# Mutating a minibinder against an HxlR-type helix-turn-helix protein

The target was an HTH HxlR-type domain-containing protein from Chitinophagaceae, possibly a single domain of the full protein. The site was a largely helical surface, with small contributions from a strand and a loop, where nonpolar side chains lay among charged and polar ones.

Target sequence: MVCPGEKIYDCKRQLLAIQDTLDIIGGKWKVTILGCLAMGGKRFMDLQRELAGIGPKMLSRELHELEMNGLIRKEEEGKYEMTAYSDSLKPVIQVLAEWGTQHRVKVMSMQ

Starting binder, 70 residues: SDEMQFLNLSQELKELVKKLFKEGKTKDEVFRAGMKMVDDRHGGKIKPERRLQYKHVIALDIFLYPPPGQ

The predicted pose of the binder on its target:
């Protein structure tokens, strides 16, 4: 037998990777923040204004987490900008959006 | 329904974004064109909360479906 736990390790590795992805892009605000920054770099107050309903502590936390994962950076003049690494998330978010849209249509048709 | 209208128009906005980028429009031109479609479809009588949701939809589309070669 080559490696008794190899298949179990592969499944656990996949589940942990999926969880990491959900931790990075999950929640109410992170994907929307990335969308706002796609229009160009923005200062904290500009983002707060565009994300009506977010508190400053929550926005600060969301931005910090995005920075820690290398998806955005704060430039010297206080603007937040997306990094080149953030491009790697586009296919992931596209698939989520497509599936979620089809799912919502299905749920509406059941009513 | 209002939610079905949101889903249908959001899909139309996605296709508009892709088309305008293929035509060489800038992000600002695409965003403005998308909001014009939203406003026109509602006869200028869209709830502010819903209008903001469309702004976020268009901005996300711009992120996800950039001009060719980016």
């Amino acid at each position: 037998m080559v490696c008794p736990g190899e298949k179990i390790y592969d499944c656990k590795r996949q589940l942990l990777a999926i969880q990491d992805t959900l931790d990075i892009i999950g929640g109410k605000w992170k994907v929307t923040i990335l969308g706002c920054l796609a229009m160009g770099g923005k200062r904290f107050m500009d983002l707060q204004r565009e994300l009506a309903g977010i508190g400053p502590k929550m926005l600060s936390r969301e931005l910090h987490e995005l920075e820690m994962n290398g998806l955005i950076r704060k430039e010297e003049e206080g603007k937040y900008e997306m990094t080149a690494y953030s491009d790697s998330l586009k296919p992931v978010i596209q698939v989520l959006a497509e599936w979620g849209t089809q799912h919502r249509v299905k749920v509406m048709s059941m009513q | 329904s209002d939610e079905m209208q949101f889903l249908n128009l959001s899909q139309e906005l996605k296709e508009l974004v892709k088309k305008l980028f293929k035509e060489g429009k800038t992000k600002d031109e695409v965003f403005r064109a998308g909001m014009k479609m939203v406003d026109d479809r509602h006869g200028g009588k869209i709830k502010p909360e819903r209008r903001l949701q469309y702004k976020h939809v268009i901005a996300l589309d711009i992120f996800l479906y950039p001009p060719p070669g980016q």

All structures and changes in binding described here were computed, not measured. Each design was made from the best one so far, which I call the reference, and compared with it.

## Design 1: serine in place of Ala59

Ala59, in the binder's third helix, rested against the target's Gly35. Judged against the reference, the serine variant's predicted hold was neither firmer nor looser. Serine also sat on Gly35, suggesting room for a hydroxyl but little use for it. Elsewhere the binder's Leu60 and Tyr65 lost their packing and Leu64 its backbone hydrogen bond, while Phe63 and Pro68 gained contacts. The mutation was not kept.

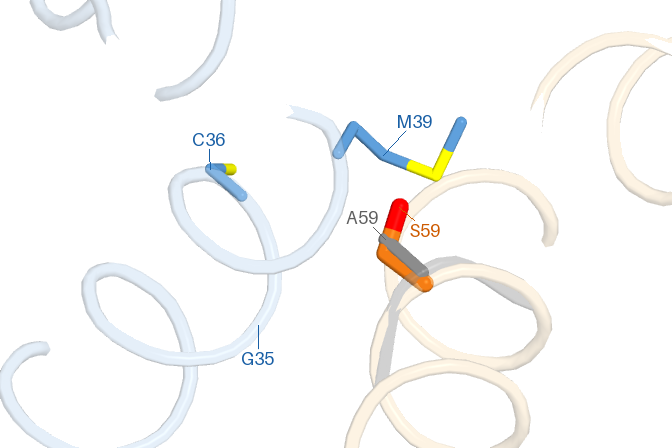
Serine (orange) in place of Ala59 (gray), with target residues Gly35, Cys36 and Met39 in blue. Only one of the repeated predictions is pictured each time, with dashes for its possible hydrogen bonds; the text goes by what most predictions agree on, which may be fewer bonds.

## Design 2: histidine in place of Leu64

The binder's Leu64, at the end of helix 3, packed against the target's Lys90, Ile93 and Gln94, and its backbone hydrogen-bonded to Gln94. In the histidine variant, the predicted hold was much weaker, and no reliable pose emerged. A polar ring probably suited Ile93 and the neighboring side-chain stems poorly. Leucine stayed.

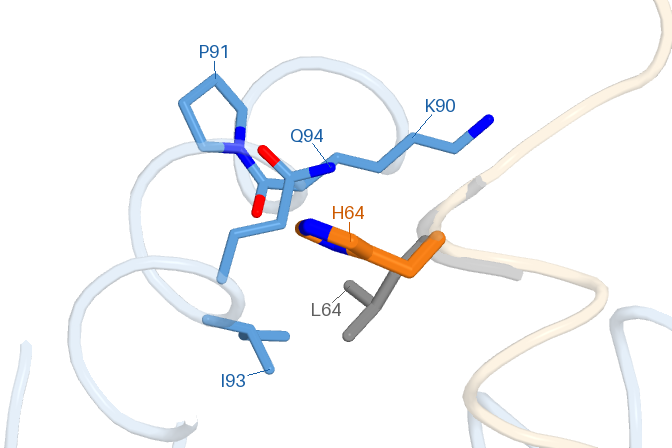
Histidine in place of Leu64, laid onto the earlier design's pose, near target Lys90, Ile93 and Gln94.

## Design 3: glutamine in place of Leu60

Leu60, in binder helix 3, lay against the target's Val31. If I had to sum up the prediction for glutamine, it would be far worse. The complex could not be modelled with confidence. I suspect that an amide is costly to bury against valine, which offers it no side-chain hydrogen bond. The mutation was dropped.

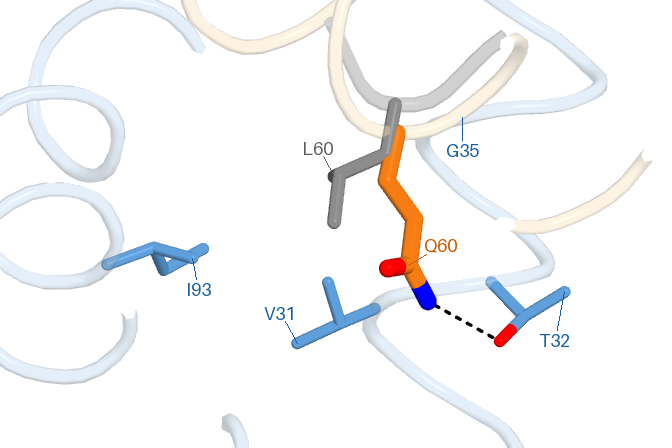
Glutamine in place of Leu60, with target Val31, Thr32, Gly35 and Ile93.

## Design 4: valine in place of Glu3

Glu3, in the binder's first helix, only grazed the target's Arg104 and Met108. Valine was evaluated for its effect on binding, and the computed call was unfavorable. It did pack against Met108, but that may not have made up for removing a negative charge near Arg104. Glutamate was retained.

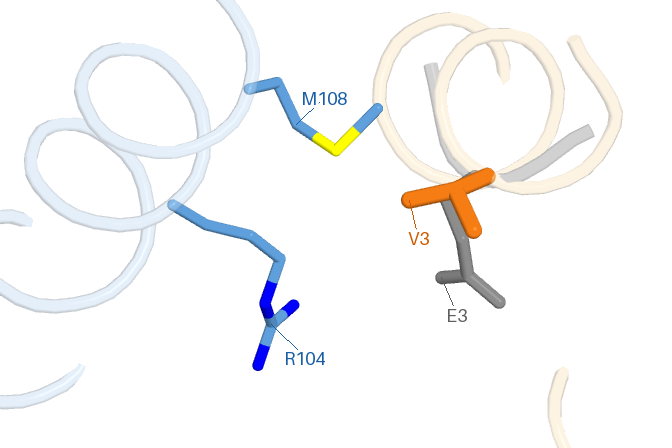
Valine in place of Glu3, with target Arg104 and Met108.

## Design 5: lysine in place of Pro66

Pro66, in the binder's loop after helix 3, brushed the target's Lys90. With lysine, the predicted association seemed to deteriorate. The new side chain found no steady partner, and the binder's Leu60, Leu64 and Tyr65 lost the same interactions as in design 1, where that had carried no net cost. Proline may have steadied the loop, or a positive charge may have been unwelcome near Lys90. Proline stayed.

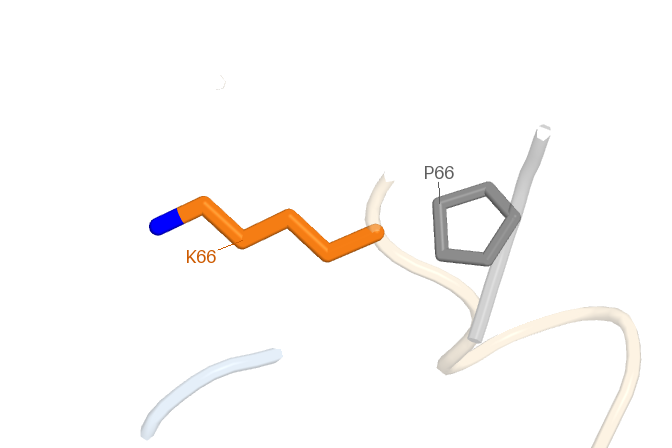
Lysine in place of Pro66, with the old binder laid onto the new pose and no target residue close enough to draw.

## Design 6: tryptophan in place of Ile62

Ile62, in binder helix 3, packed against the target's Met39. Against the reference, the tryptophan variant's predicted hold was far looser, with no trustworthy pose. Since both residues are hydrophobic, size and shape were the likelier problem: the indole may not have fitted beside Met39. The mutation was discarded.

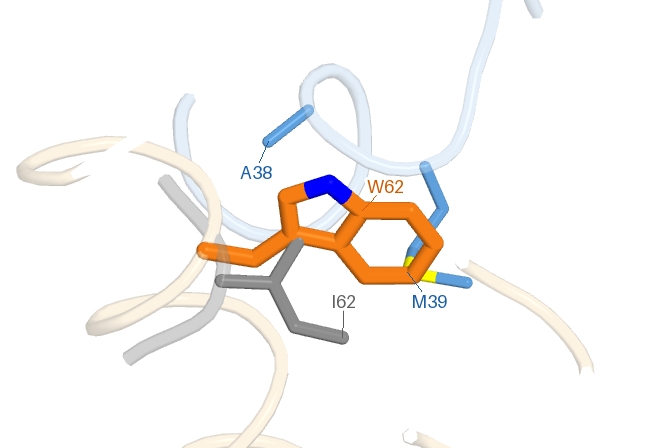
Tryptophan in place of Ile62, laid onto the earlier design's pose, near target Ala38 and Met39.

## Design 7: alanine in place of Asp28

Asp28, in the binder's second helix, made only glancing contact with the target's Met39. In the alanine variant, the modelled hold was weaker. Alanine had no consistent target contact, and the rest of the interface shifted just as in design 1, so the contacts did not explain the decline. Aspartate was kept.

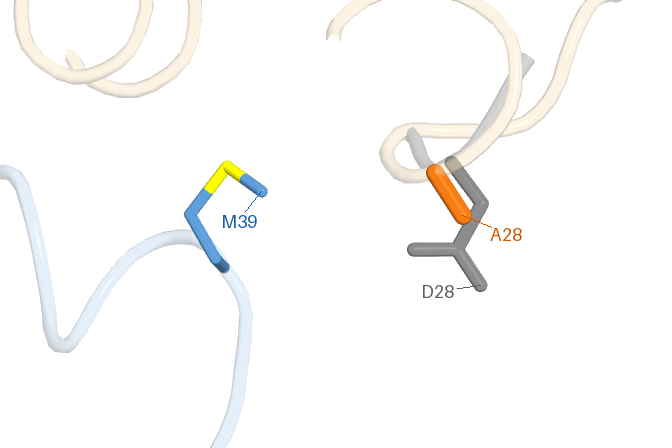
Alanine in place of Asp28, with target Met39.

## Design 8: histidine in place of Tyr65

The binder's Tyr65, just past helix 3, leaned on the target's Gln94. The short verdict on histidine's predicted binding was much worse. No dependable pose was found. The smaller, more polar ring may have covered Gln94 less well or supported the binder's loop poorly. Tyrosine remained.

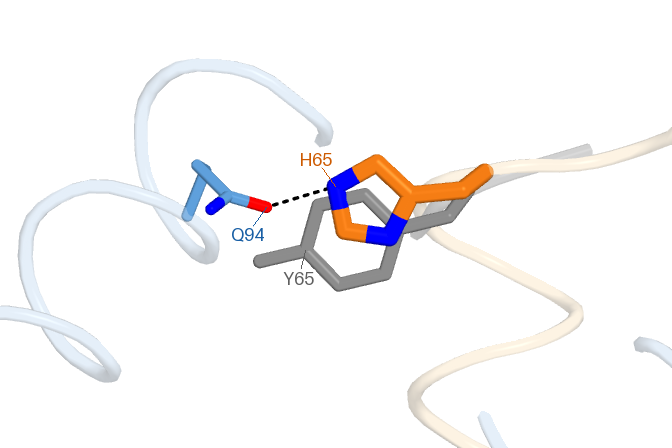
Histidine in place of Tyr65, with target Gln94.

## Design 9: glutamine in place of Phe63

Phe63, in binder helix 3, packed among the target's Ala38, Met82 and Lys90, with a backbone hydrogen bond to Lys90. The computed call on glutamine was strongly unfavorable, and the binder had no well-defined placement. A flexible amide presumably could not replace a broad nonpolar ring bridging separate parts of the target. The mutation was not kept.

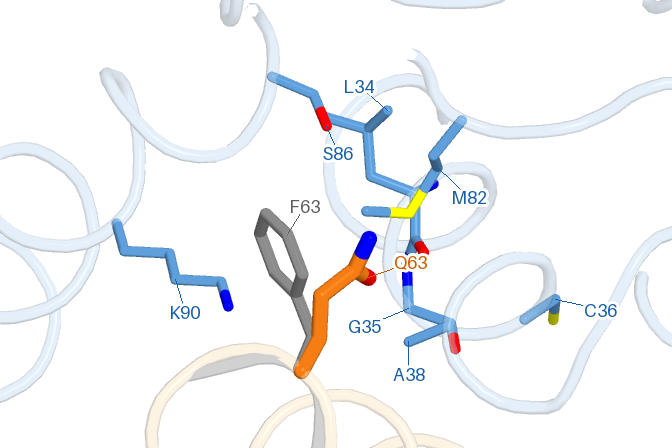
Glutamine in place of Phe63, laid onto the earlier design's pose, near target Ala38, Met82 and Lys90.

## Design 10: glutamine in place of Ala59

In the reference, the binder's Ala59 touched only the target's Gly35. With glutamine, the predicted association seemed to improve. The longer side chain packed against both Gly35 and Cys36 and hydrogen-bonded to the target's Glu50. Because serine had made no difference, reach probably mattered more than polarity alone, with glycine leaving room for a longer neighbor. This design became the reference.

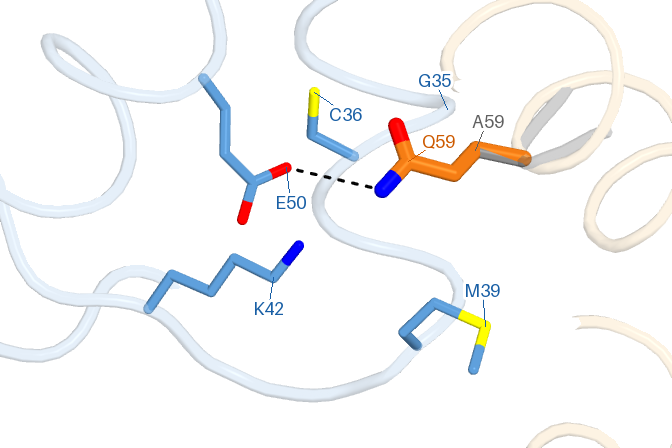
Glutamine in place of Ala59, with target Gly35, Cys36, Met39 and Glu50.

## Design 11: leucine in place of Phe31

Phe31, in binder helix 2, lay against the target's Met39. Judged against the Gln59 reference, the leucine variant's predicted hold was firmer. Leucine kept the Met39 contact, and the binder's Gln59 now packed there too, giving up its hydrogen bond to Glu50. The smaller side chain may have let its neighbors settle around the methionine, and the hydrogen bond appeared dispensable. This design, carrying Leu31 and Gln59, became the reference.

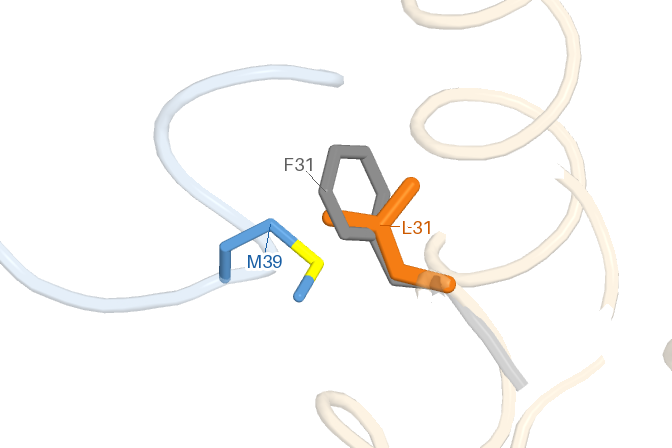
Leucine in place of Phe31, with target Met39.

## Design 12: tyrosine in place of Leu64

The binder's Leu64 still sat against the target's Lys90, Ile93 and Gln94, its backbone bonded to Gln94. In the tyrosine variant, the predicted hold was far weaker, and no credible pose was obtained. Taken with histidine, this suggested a spot shaped for a branched aliphatic side chain and ill suited to flat rings bearing polar groups. Leucine stayed.

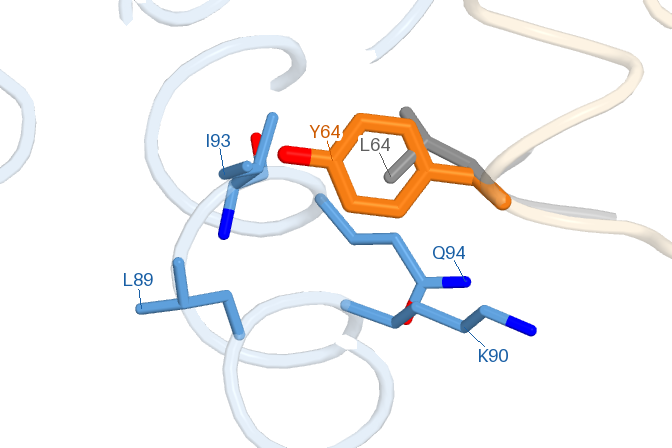
Tyrosine in place of Leu64, laid onto the earlier design's pose, near target Lys90, Ile93 and Gln94.

## Design 13: isoleucine in place of Leu7

Leu7, in binder helix 1, packed against the target's Arg104 and Met108. In a word, the prediction for isoleucine was neutral. It kept those contacts and added the target's Val105, while the binder's Glu3 packed on Met108. The similar side chain apparently did an equivalent job, and the reference stood.

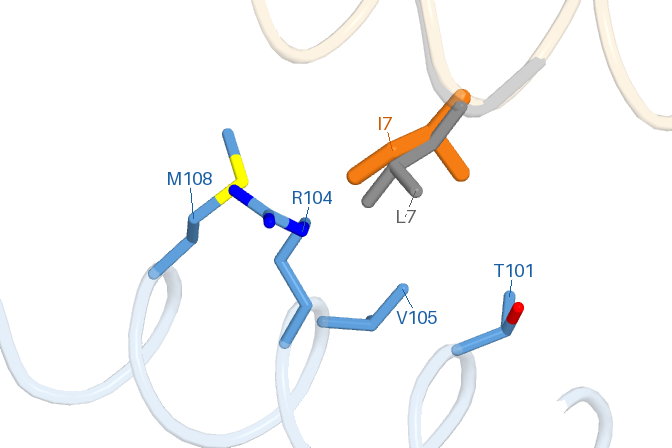
Isoleucine in place of Leu7, with target Arg104, Val105 and Met108.

## Design 14: tyrosine in place of Asp61

Asp61 lay in binder helix 3 but had no steady contact with the target. Tyrosine's effect on binding was computed to be neutral. It found no lasting partner either, probably because this position faced away from the site. The mutation was not carried forward.

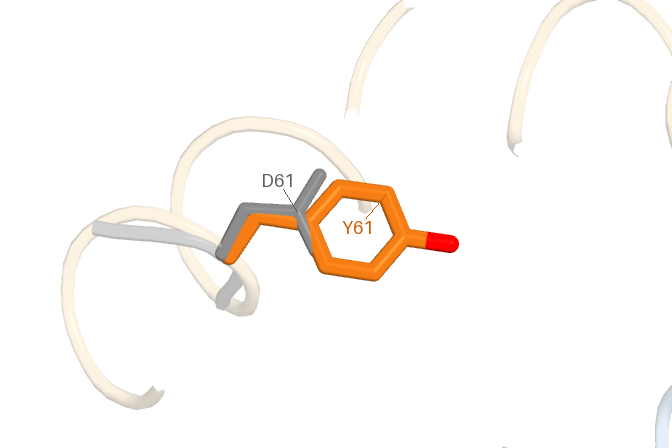
Tyrosine in place of Asp61, with no target residue close enough to draw.

## Design 15: glutamine in place of Glu23

Glu23, in binder helix 1, made no persistent contact with the target. With glutamine, the predicted association seemed to hold. The amide also stayed clear of the target, so the charge here likely mattered little. The reference was unchanged.

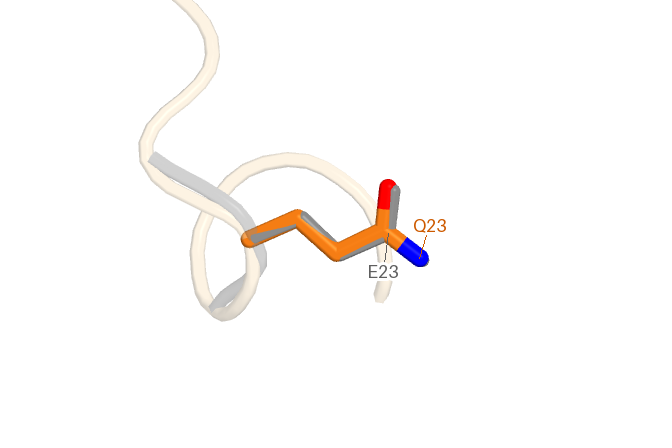
Glutamine in place of Glu23, with no target residue close enough to draw.

## Design 16: phenylalanine in place of Leu7

The binder's Leu7 rested on the target's Arg104 and Met108. Compared with the reference, the phenylalanine variant's predicted grip was about the same. The ring kept both partners and also reached the target's Thr101 and Val105. The patch seemed open enough to accept bulk without rewarding it, and leucine was retained.

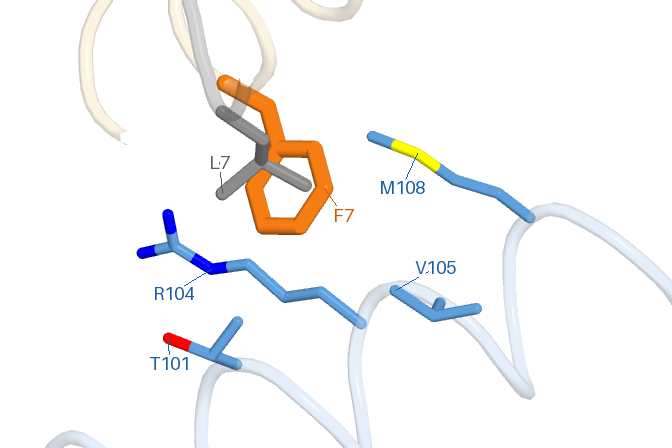
Phenylalanine in place of Leu7, with target Thr101, Arg104, Val105 and Met108.

## Design 17: valine in place of Leu7

Here the binder's Leu7, against the target's Arg104 and Met108, gave way to a shorter side chain. In the valine variant, the modelled hold was essentially unchanged. Valine touched only Arg104. Since neither wider nor narrower contact had mattered, the exact fit here probably contributed little. Leucine stayed.

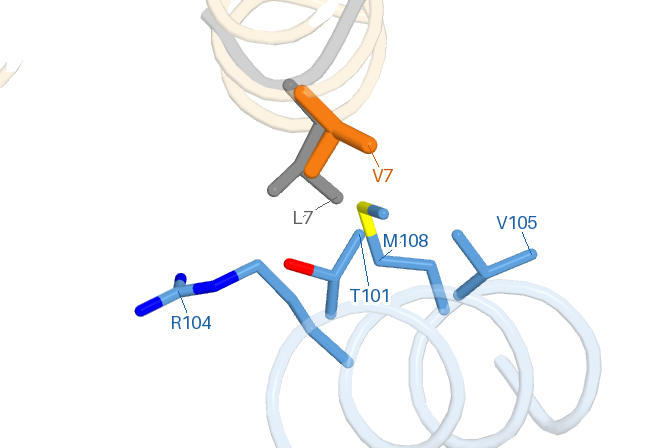
Valine in place of Leu7, with target Thr101, Arg104, Val105 and Met108.

## The best design

The best was design 11, with glutamine in place of Ala59 and leucine in place of Phe31. It was predicted to bind far better than the starting binder, and its interface was modelled with confidence.

Final sequence: SDEMQFLNLSQELKELVKKLFKEGKTKDEVLRAGMKMVDDRHGGKIKPERRLQYKHVIQLDIFLYPPPGQ

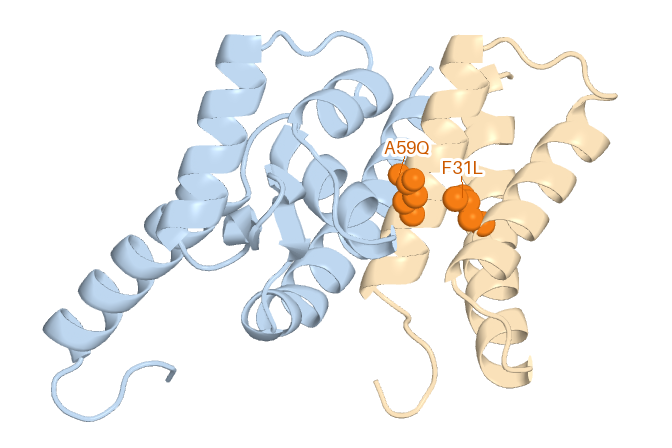
The final complex, with the target in pale blue, the binder in pale orange and the mutated side chains, Leu31 and Gln59, as orange spheres.

## What this target wants from a binder

The predictions favored an interface carried by binder helix 3 and the start of the following loop. They preferred leucine at binder position 60 against the target's Val31, isoleucine at 62 against Met39, phenylalanine at 63 among Ala38, Met82 and Lys90, leucine at 64 against Ile93 and its neighbors, and tyrosine at 65 on Gln94. The substitutions to avoid were glutamine at 60 or 63, tryptophan at 62, histidine or tyrosine at 64, and histidine at 65, each of which brought a large predicted loss.

The predicted gains came around the target's Gly35, Cys36 and Met39. Binder position 59 did best with the reach of glutamine, and, with that in place, position 31 did better with leucine than phenylalanine. The binder's Met4, Lys27, Leu52 and His56 also touched the target, but their preferences went untested.

At the margins, the predictions favored keeping the binder's Asp28, Pro66 and Glu3, the last of which formed a salt bridge with the target's Arg104 in the final model. Binder position 7 accepted every hydrophobic side chain tried, and the mutations at 23 and 61 made no appreciable difference. Extra contacts alone did not reliably improve predicted binding; the models favored preserving the nonpolar core and refining the fit around the target's Met39.